The target is a VOC domain-containing protein from Sphingomonadaceae, or possibly one domain of it.

Target sequence: MDGSAGAFGPLFQIGYVTRNIQFGLATLDGMGATRIDLLEDYRDTDGNPVMIRALSHLMLGDIEIELIEPRPDWPSVYLDALPDRSDQIALHHLGYRQPDVKAWEEVRERALASGLSIAMEGATPRARFAYLDTCDSVGHFTEIVFREESASV

The site centres on a strand of the target running from I118 to T124, with R128 and F129 close by. Beside it lies a helix bearing E105, R108, E109 and L112, and loops contribute D46, M51 and P125.

The binder is a 71-residue miniprotein, starting from this sequence: MREGDVRILSMERSGDVFSLRVRSEPGLSISEIAEALESLLGVDNVEDYLLFMIIRSDGRAIIDFRDDILR

Predicted complex (target, then binder):
């Protein structure tokens, strides 16, 4: 029953933020990243994207790299981590995967009970995510994620 | 609304999307907010219409549903 004895489950993602997604993509390409999916899924009421995301993988691992260019006028957890210059990327989060929604909710509740704050969380039809604010302790956010195998959250 | 409640701040329809801005008590789960919206909107199973939900730490949330959630 206690699938949560190890912290947050397996690490599956490293998230970066940038002011310029094209620079970030070039950086990842120079590092050998493959299978890049560019996503503009989240949109405001005027139909404009609120962020641009790229998902990719490095050849030597099963770790997904997420690169996010947030829109500066839309409040999000990504903005404060942005590097000063448009020719930089910066670490934003480590992502940990939960096997199902129930496991995800249990980790979420334990994090809250332990005194961690959720800076932002969300859902799509196939995914749940939450950013735990661990920045003061480890220098980045900790993301917990449930994602159906084919989802691109 | 009672403690743990969700309050609808605004509603907007744009194209095929029905967008809500809500305020909730801090710490409510996505499922708890969805359940509260079922009562507030008079619609069963609102998660079946969910396109996107984001909840900020201050309890403010942005929620997009397919517009056919409105009967």
């Amino acid at each position: 029953m206690d699938g949560s004895a190890g912290a947050f489950g397996p690490l599956f993602q490293i998230g970066y933020v940038t002011r310029n997604i094209q620079f970030g993509l070039a950086t990842l390409d120079g590092m050998g990243a493959t299978r890049i999916d560019l996503l503009e899924d989240y949109r405001d009421t005027d139909g404009n994207p609120v962020m641009i995301r790229a998902l990719s993988h490095l050849m030597l691992g099963d770790i997904e790299i997420e690169l996010i260019e947030p829109r500066p006028d839309w409040p999000s957890v990504y903005l404060d981590a942005l590097p000063d210059r448009s020719d930089q990327i910066a670490l934003h989060h480590l992502g940990y995967r939960q096997p199902d929604v129930k496991a995800w909710e249990e980790v979420r509740e334990r994090a809250l009970a332990s005194g961690l704050s959720i800076a932002m969380e969300g859902a799509t039809p196939r995914a749940r995510f939450a950013y735990l604010d661990t920045c003061d302790s480890v220098g980045h956010f900790t993301e917990i994620v449930f994602r159906e195998e084919s989802a691109s959250v | 609304m009672r403690e743990g409640d969700v309050r609808i701040l605004s509603m907007e329809r744009s194209g095929d999307v029905f967008s809500l801005r809500v305020r909730s008590e801090p710490g409510l789960s996505i499922s708890e907010i969805a359940e509260a919206l079922e009562s507030l909107l008079g619609v069963d199973n609102v998660e079946d219409y969910l396109l996107f939900m984001i909840i900020r730490s201050d309890g403010r949330a942005i929620i997009d549903f397919r517009d056919d959630i409105l009967r």

Its third strand pairs with the target's strand, with backbone hydrogen bonds from binder M53, I55 and S57 to target A123, E121 and A119, respectively. The backbone of binder loop residues G27 and L28 bonds to target R108, and binder E47 forms a salt bridge with target R128.

All structures and binding outcomes here come from computation, not experiment. Each step mutates the best design so far and is judged against it.

## Step 1: E12R+G27E+F52D

With E12R+G27E+F52D, predicted affinity falls. On the binder's first strand, R12 gains a salt bridge with target D46, and binder S31 bonds to target R128. But E27 loses glycine's bond to target R108, and D52 gives up the phenylalanine's packing against target Y42. The losses may outweigh the gains, and the starting design stays.

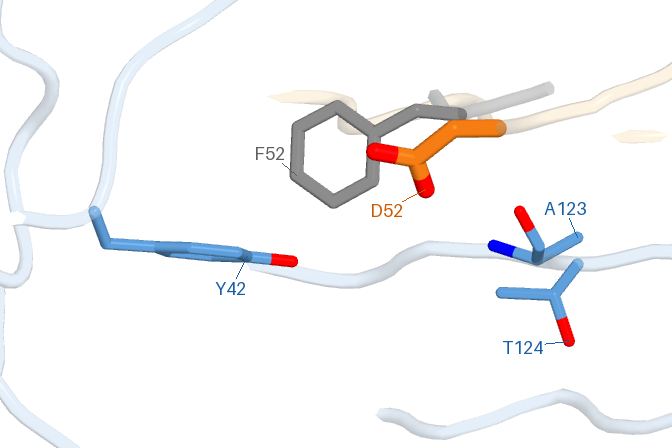
F52D beside target Y42, A123 and T124, with the old side chain gray, the new one orange and target residues blue. In every panel, a dashed line is a polar contact in that particular model; the description keeps to bonds found in a majority of the models.

## Step 2: L28E+I54Y

The pair L28E+I54Y underperforms in silico. No reliable binding arrangement emerges, so the new contacts are unknown. Binder I54 had rested against target W74 and M120, where tyrosine may be too bulky, though the new charge in the binder's loop could also be responsible.

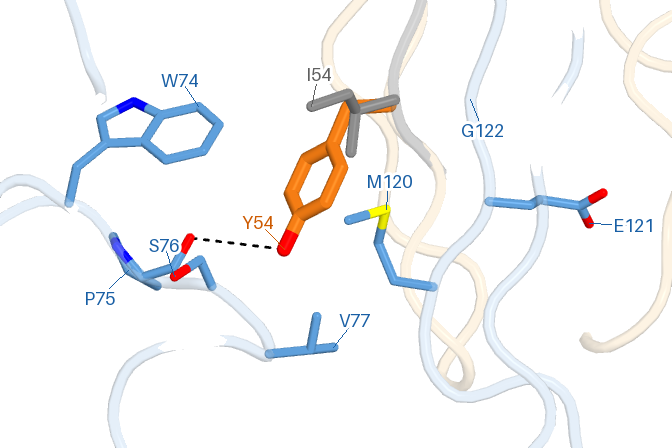
I54Y near target W74, M120 and E121.

## Step 3: I55E

I55E alone makes predicted affinity much lower, and again the binder's placement is uncertain. The isoleucine lay against target E121 while their backbones paired. Glutamate would put like charges side by side, plausibly disrupting the middle of the strand pairing.

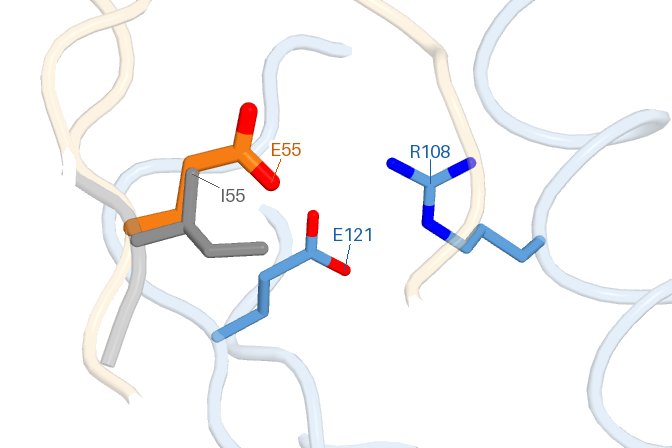
I55E with target R108 and E121.

## Step 4: I54V+I55V

I54V+I55V leaves predicted affinity about level. Binder V54 keeps target M120 but loses W74. Binder V55 keeps its backbone bond to target E121, while packing against that residue passes to binder I30. Valine is hydrophobic and suits strands, which may explain the tolerance, but the isoleucines stay.

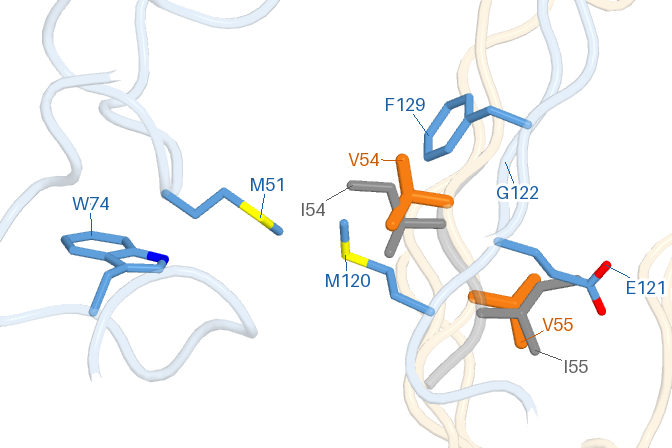
I54V+I55V among target W74, M120 and E121.

## Step 5: M53I+S57G

The modelled interface improves with M53I+S57G. Binder I53 keeps the backbone bond to target A123 and adds side-chain packing there, as binder I30 and L50 lose theirs. G57 still bonds to the backbone of target A119, though it no longer nestles against it. A branched isoleucine may steady the strand, but either mutation could be responsible, and both carry forward.

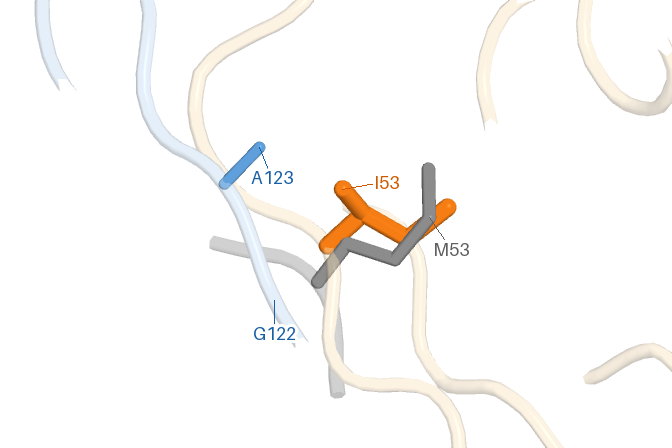
M53I next to target G122 and A123.

## Step 6: G27Y+L28W+G57L

After G27Y+L28W+G57L, predicted affinity drops sharply. Binder Y27 touches and hydrogen-bonds to target E121, and L57 adds packing against target A119. However, both loop positions let go of target R108, and binder E47 loses its salt bridge to target R128. The new packing seems a poor trade for those polar anchors.

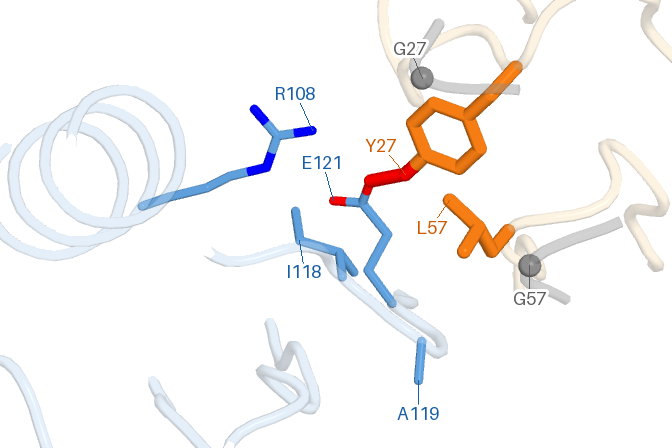
G27Y and G57L near target R108, A119 and E121, with the old binder laid onto the new pose.

## Step 7: L28I+I55S

L28I+I55S underperforms badly in silico. Both positions keep their backbone bonds, but the small, polar S55 no longer covers target E121, and the bridge from binder E47 to target R128 disappears. Backbone pairing appears insufficient without supporting contacts.

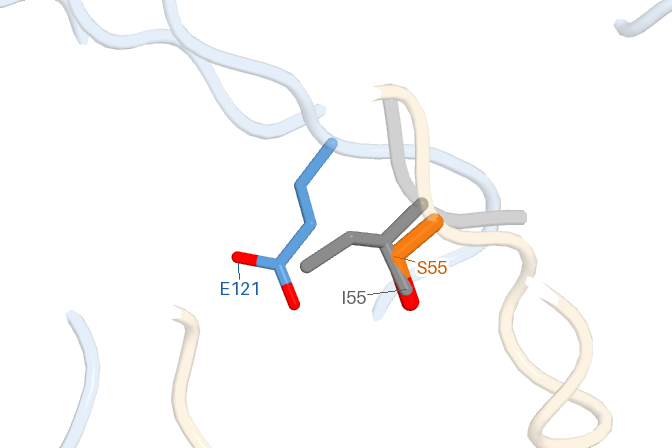
I55S opposite target E121.

## Step 8: G27K+I53V

Predicted affinity is lower for G27K+I53V. Binder V53 preserves the backbone bond to target A123 and sits against both it and G122. Binder K27 only grazes target I118 and E121, and neither it nor L28 holds target R108. Losing that attachment is the likelier cause.

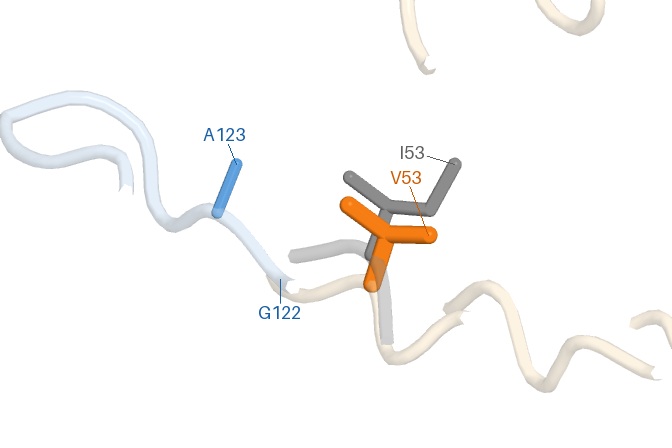
I53V beside target G122 and A123.

## Step 9: E12K+L28D+I54T

With E12K+L28D+I54T, the modelled interface deteriorates. Binder K12 removes a like-charge approach to target D46 but forms no salt bridge, and D28 keeps the backbone bond to target R108. Binder I54 had by now settled against target M120 and F129, and threonine loses both, suggesting that this greasy patch prefers a nonpolar partner.

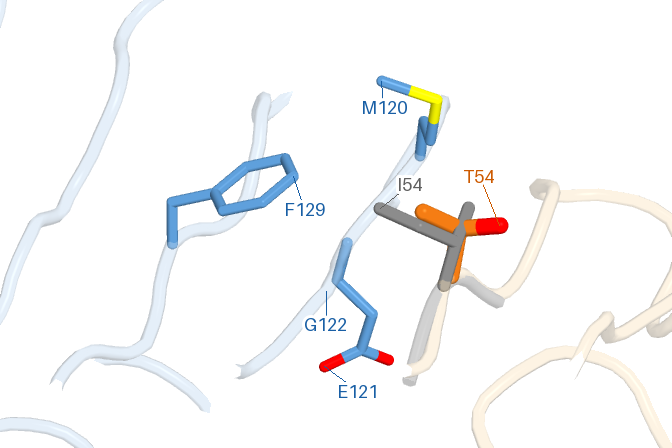
I54T near target M120, E121, G122 and F129.

## Step 10: L28D+S29Q+L50W

L28D+S29Q+L50W brings a large fall in predicted affinity. Binder D28 retains its bond to target R108, Q29 gains a hydrogen bond and packing with target E109, and W50, like the leucine, only brushes target P125. The binder shifts, however, and its E47 parts from target R128, which may cost more than glutamine adds.

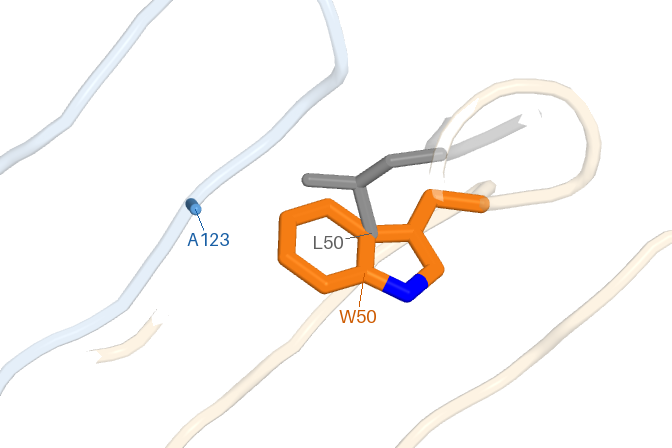
L50W with target A123.

## Step 11: E12Q+L51T+I53M

Predicted affinity falls with E12Q+L51T+I53M. Binder Q12 removes the negative charge near target D46, and position 51 remains marginal to the interface. Restoring M53 keeps the backbone bond to target A123 but loses the packing. That fits a preference for isoleucine here, without isolating it.

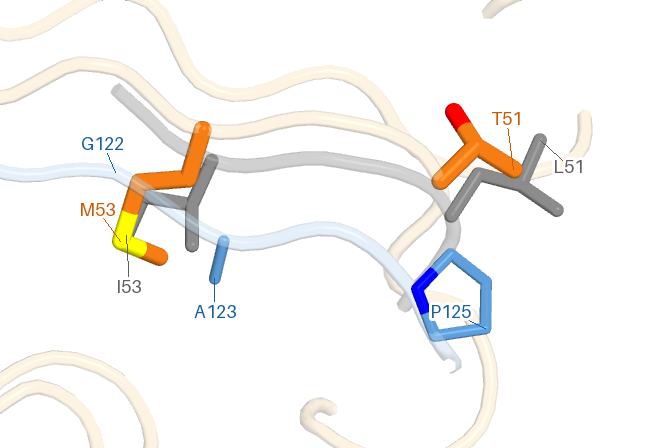
I53M and L51T near target G122, A123 and P125.

## Step 12: F52Y

F52Y performs about the same in silico and is not kept. In the best design so far, binder F52 only skims target A123 and T124. Tyrosine does likewise, its hydroxyl apparently finding no partner.

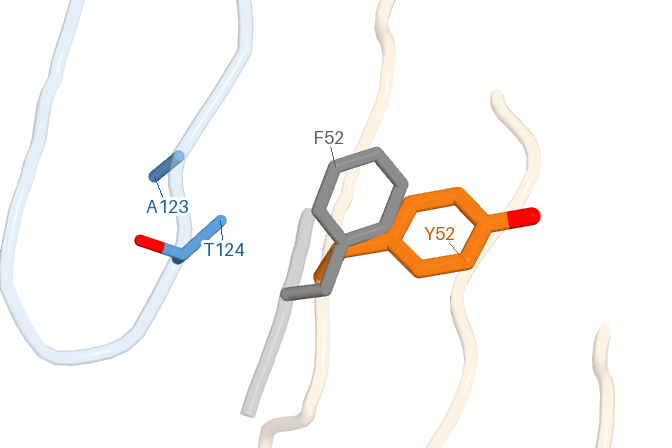
F52Y beside target A123 and T124.

## Step 13: S29V+F52E

For S29V+F52E, predicted affinity is far lower. Binder E52 comes to rest against target T124, while V29, in the loop, remains at the fringe of the target's helix near R108 and E109. These small contact changes do not explain the drop.

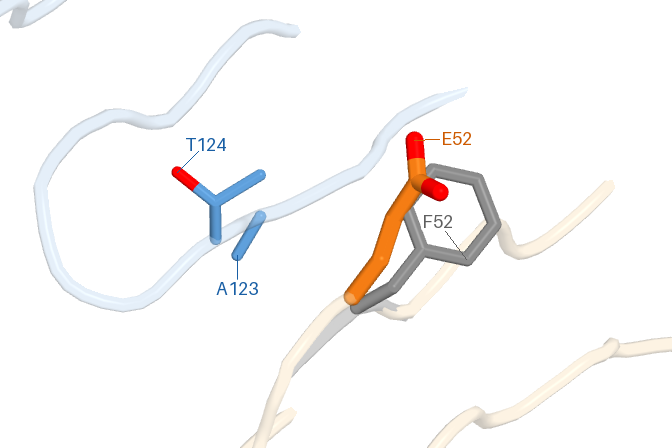
F52E beside target A123 and T124.

## Step 14: L28W+R56I

The L28W+R56I variant underperforms in silico. Binder W28 keeps the backbone bond to target R108, and I56, at the end of the third strand, reaches target P75. Binder S14 and S19 also engage target T45. These added contacts leave the decline unexplained.

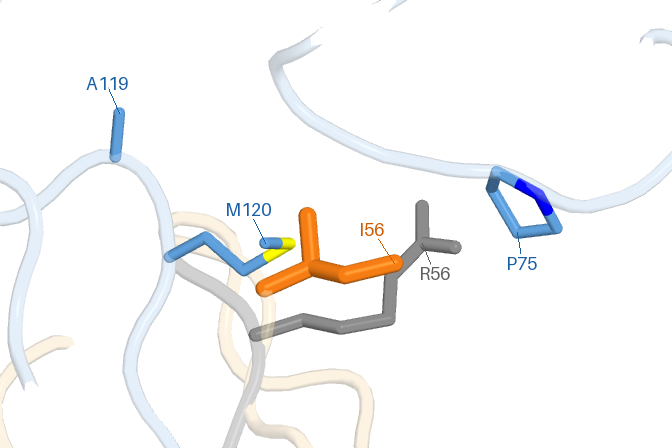
R56I near target P75, A119 and M120.

## Step 15: G57M

On its own, G57M lowers predicted affinity. Methionine leans against target A119, but the backbone bond to that residue is lost. Leucine kept the bond in step 6, so size alone does not break it, but here the packing seems not to repay its loss.

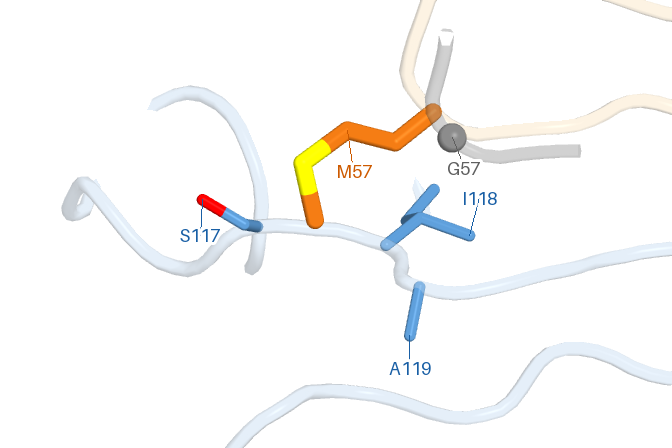
G57M alongside target S117, I118 and A119.

## Step 16: F52D

Predicted affinity rises with F52D alone, and it is carried forward. Aspartate makes only glancing contact with target A123 and T124, as phenylalanine did, so the contacts offer no explanation. The same mutation featured in step 1, but with other changes and when binder F52 still lay against target Y42. A mutation's effect can be masked by its companions or depend on the surrounding design.

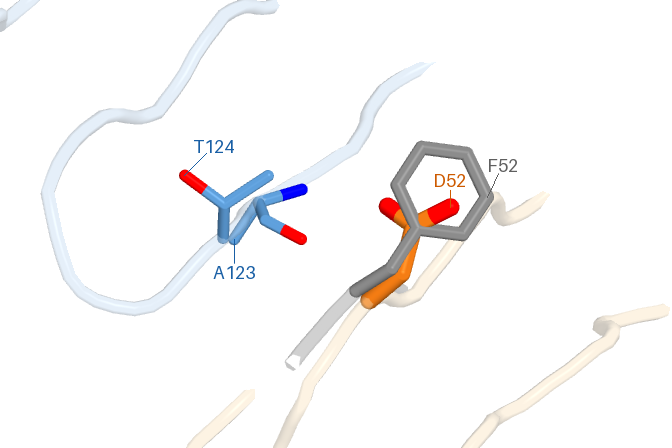
F52D beside target A123 and T124.

## Step 17: I30V+S31R

The modelled interface deteriorates with I30V+S31R, both in the binder's first helix. The shorter V30 loses isoleucine's contact with target R128, and R31 finds no lasting partner, although serine had been near target E105. The lost packing may account for the decline.

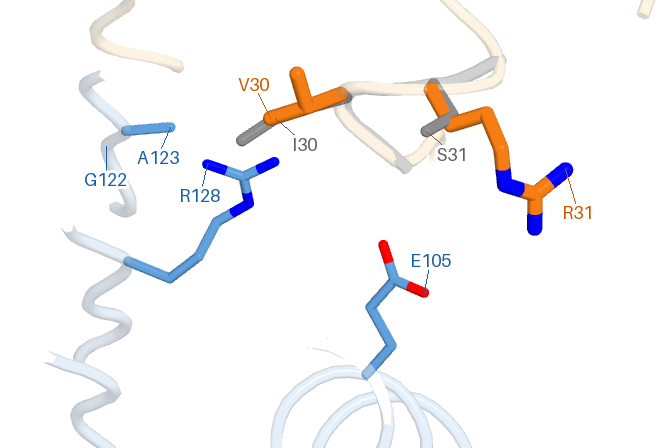
I30V+S31R near target E105, A123 and R128.

## Step 18: S19T+R23Q+I54L

S19T+R23Q+I54L outperforms the best design so far in silico, and all three are kept. Positions 19 and 23, on the binder's second strand, have no stable target contact before or after. Binder L54 stays against target M120 but loses F129. Leucine may fit better, or the other mutations may act through the fold, but the contacts cannot tell us.

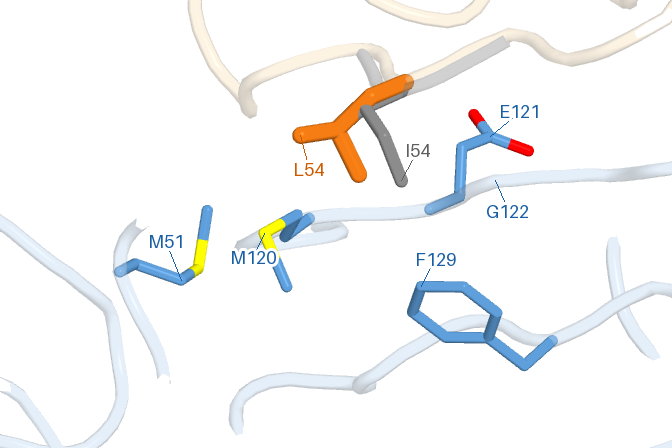
I54L among target M51, M120 and F129.

## The resulting design

The best design overall combines S19T, R23Q, F52D, M53I, I54L and S57G. Its modelled interface is confident, and its predicted affinity is far higher than at the start.

Final sequence: MREGDVRILSMERSGDVFTLRVQSEPGLSISEIAEALESLLGVDNVEDYLLDILIRGDGRAIIDFRDDILR

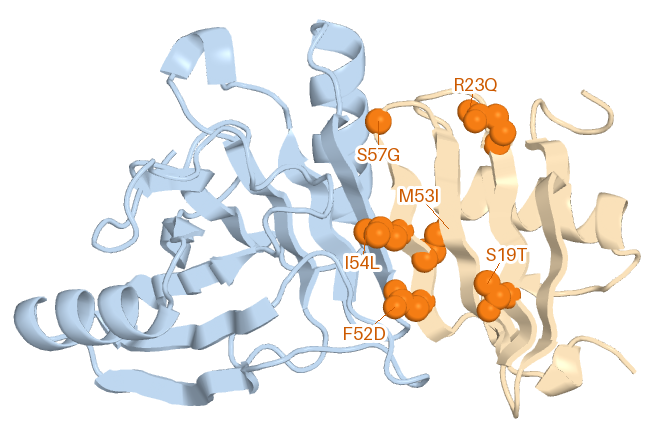
The final complex, with the target pale blue, the binder pale orange and side chains that differ from the start as orange spheres.

## What this target wants

The predictions favor a binder strand that pairs its backbone with target A123, E121 and A119 through positions 53, 55 and 57. Along it, they favor isoleucine at 53, a moderately sized nonpolar residue such as leucine at 54 against target M120, and isoleucine or valine at 55. Glycine does well at 57, and aspartate at 52, though why aspartate helps is unclear.

Around that strand, the better-predicted designs hold target R108 through the backbone of binder 27 and 28, and target R128 through a salt bridge from binder E47. Glycine at 27 looks worth preserving, since every replacement lost its bond to target R108, and isoleucine is the safer choice at 30.

The predictions disfavor glutamate at 55 and methionine at 57. Evidence from combined mutations also argues against serine at 55, and threonine or tyrosine at 54. Above all, they discourage trading the backbone bonds or the salt bridge for extra contacts at the rim.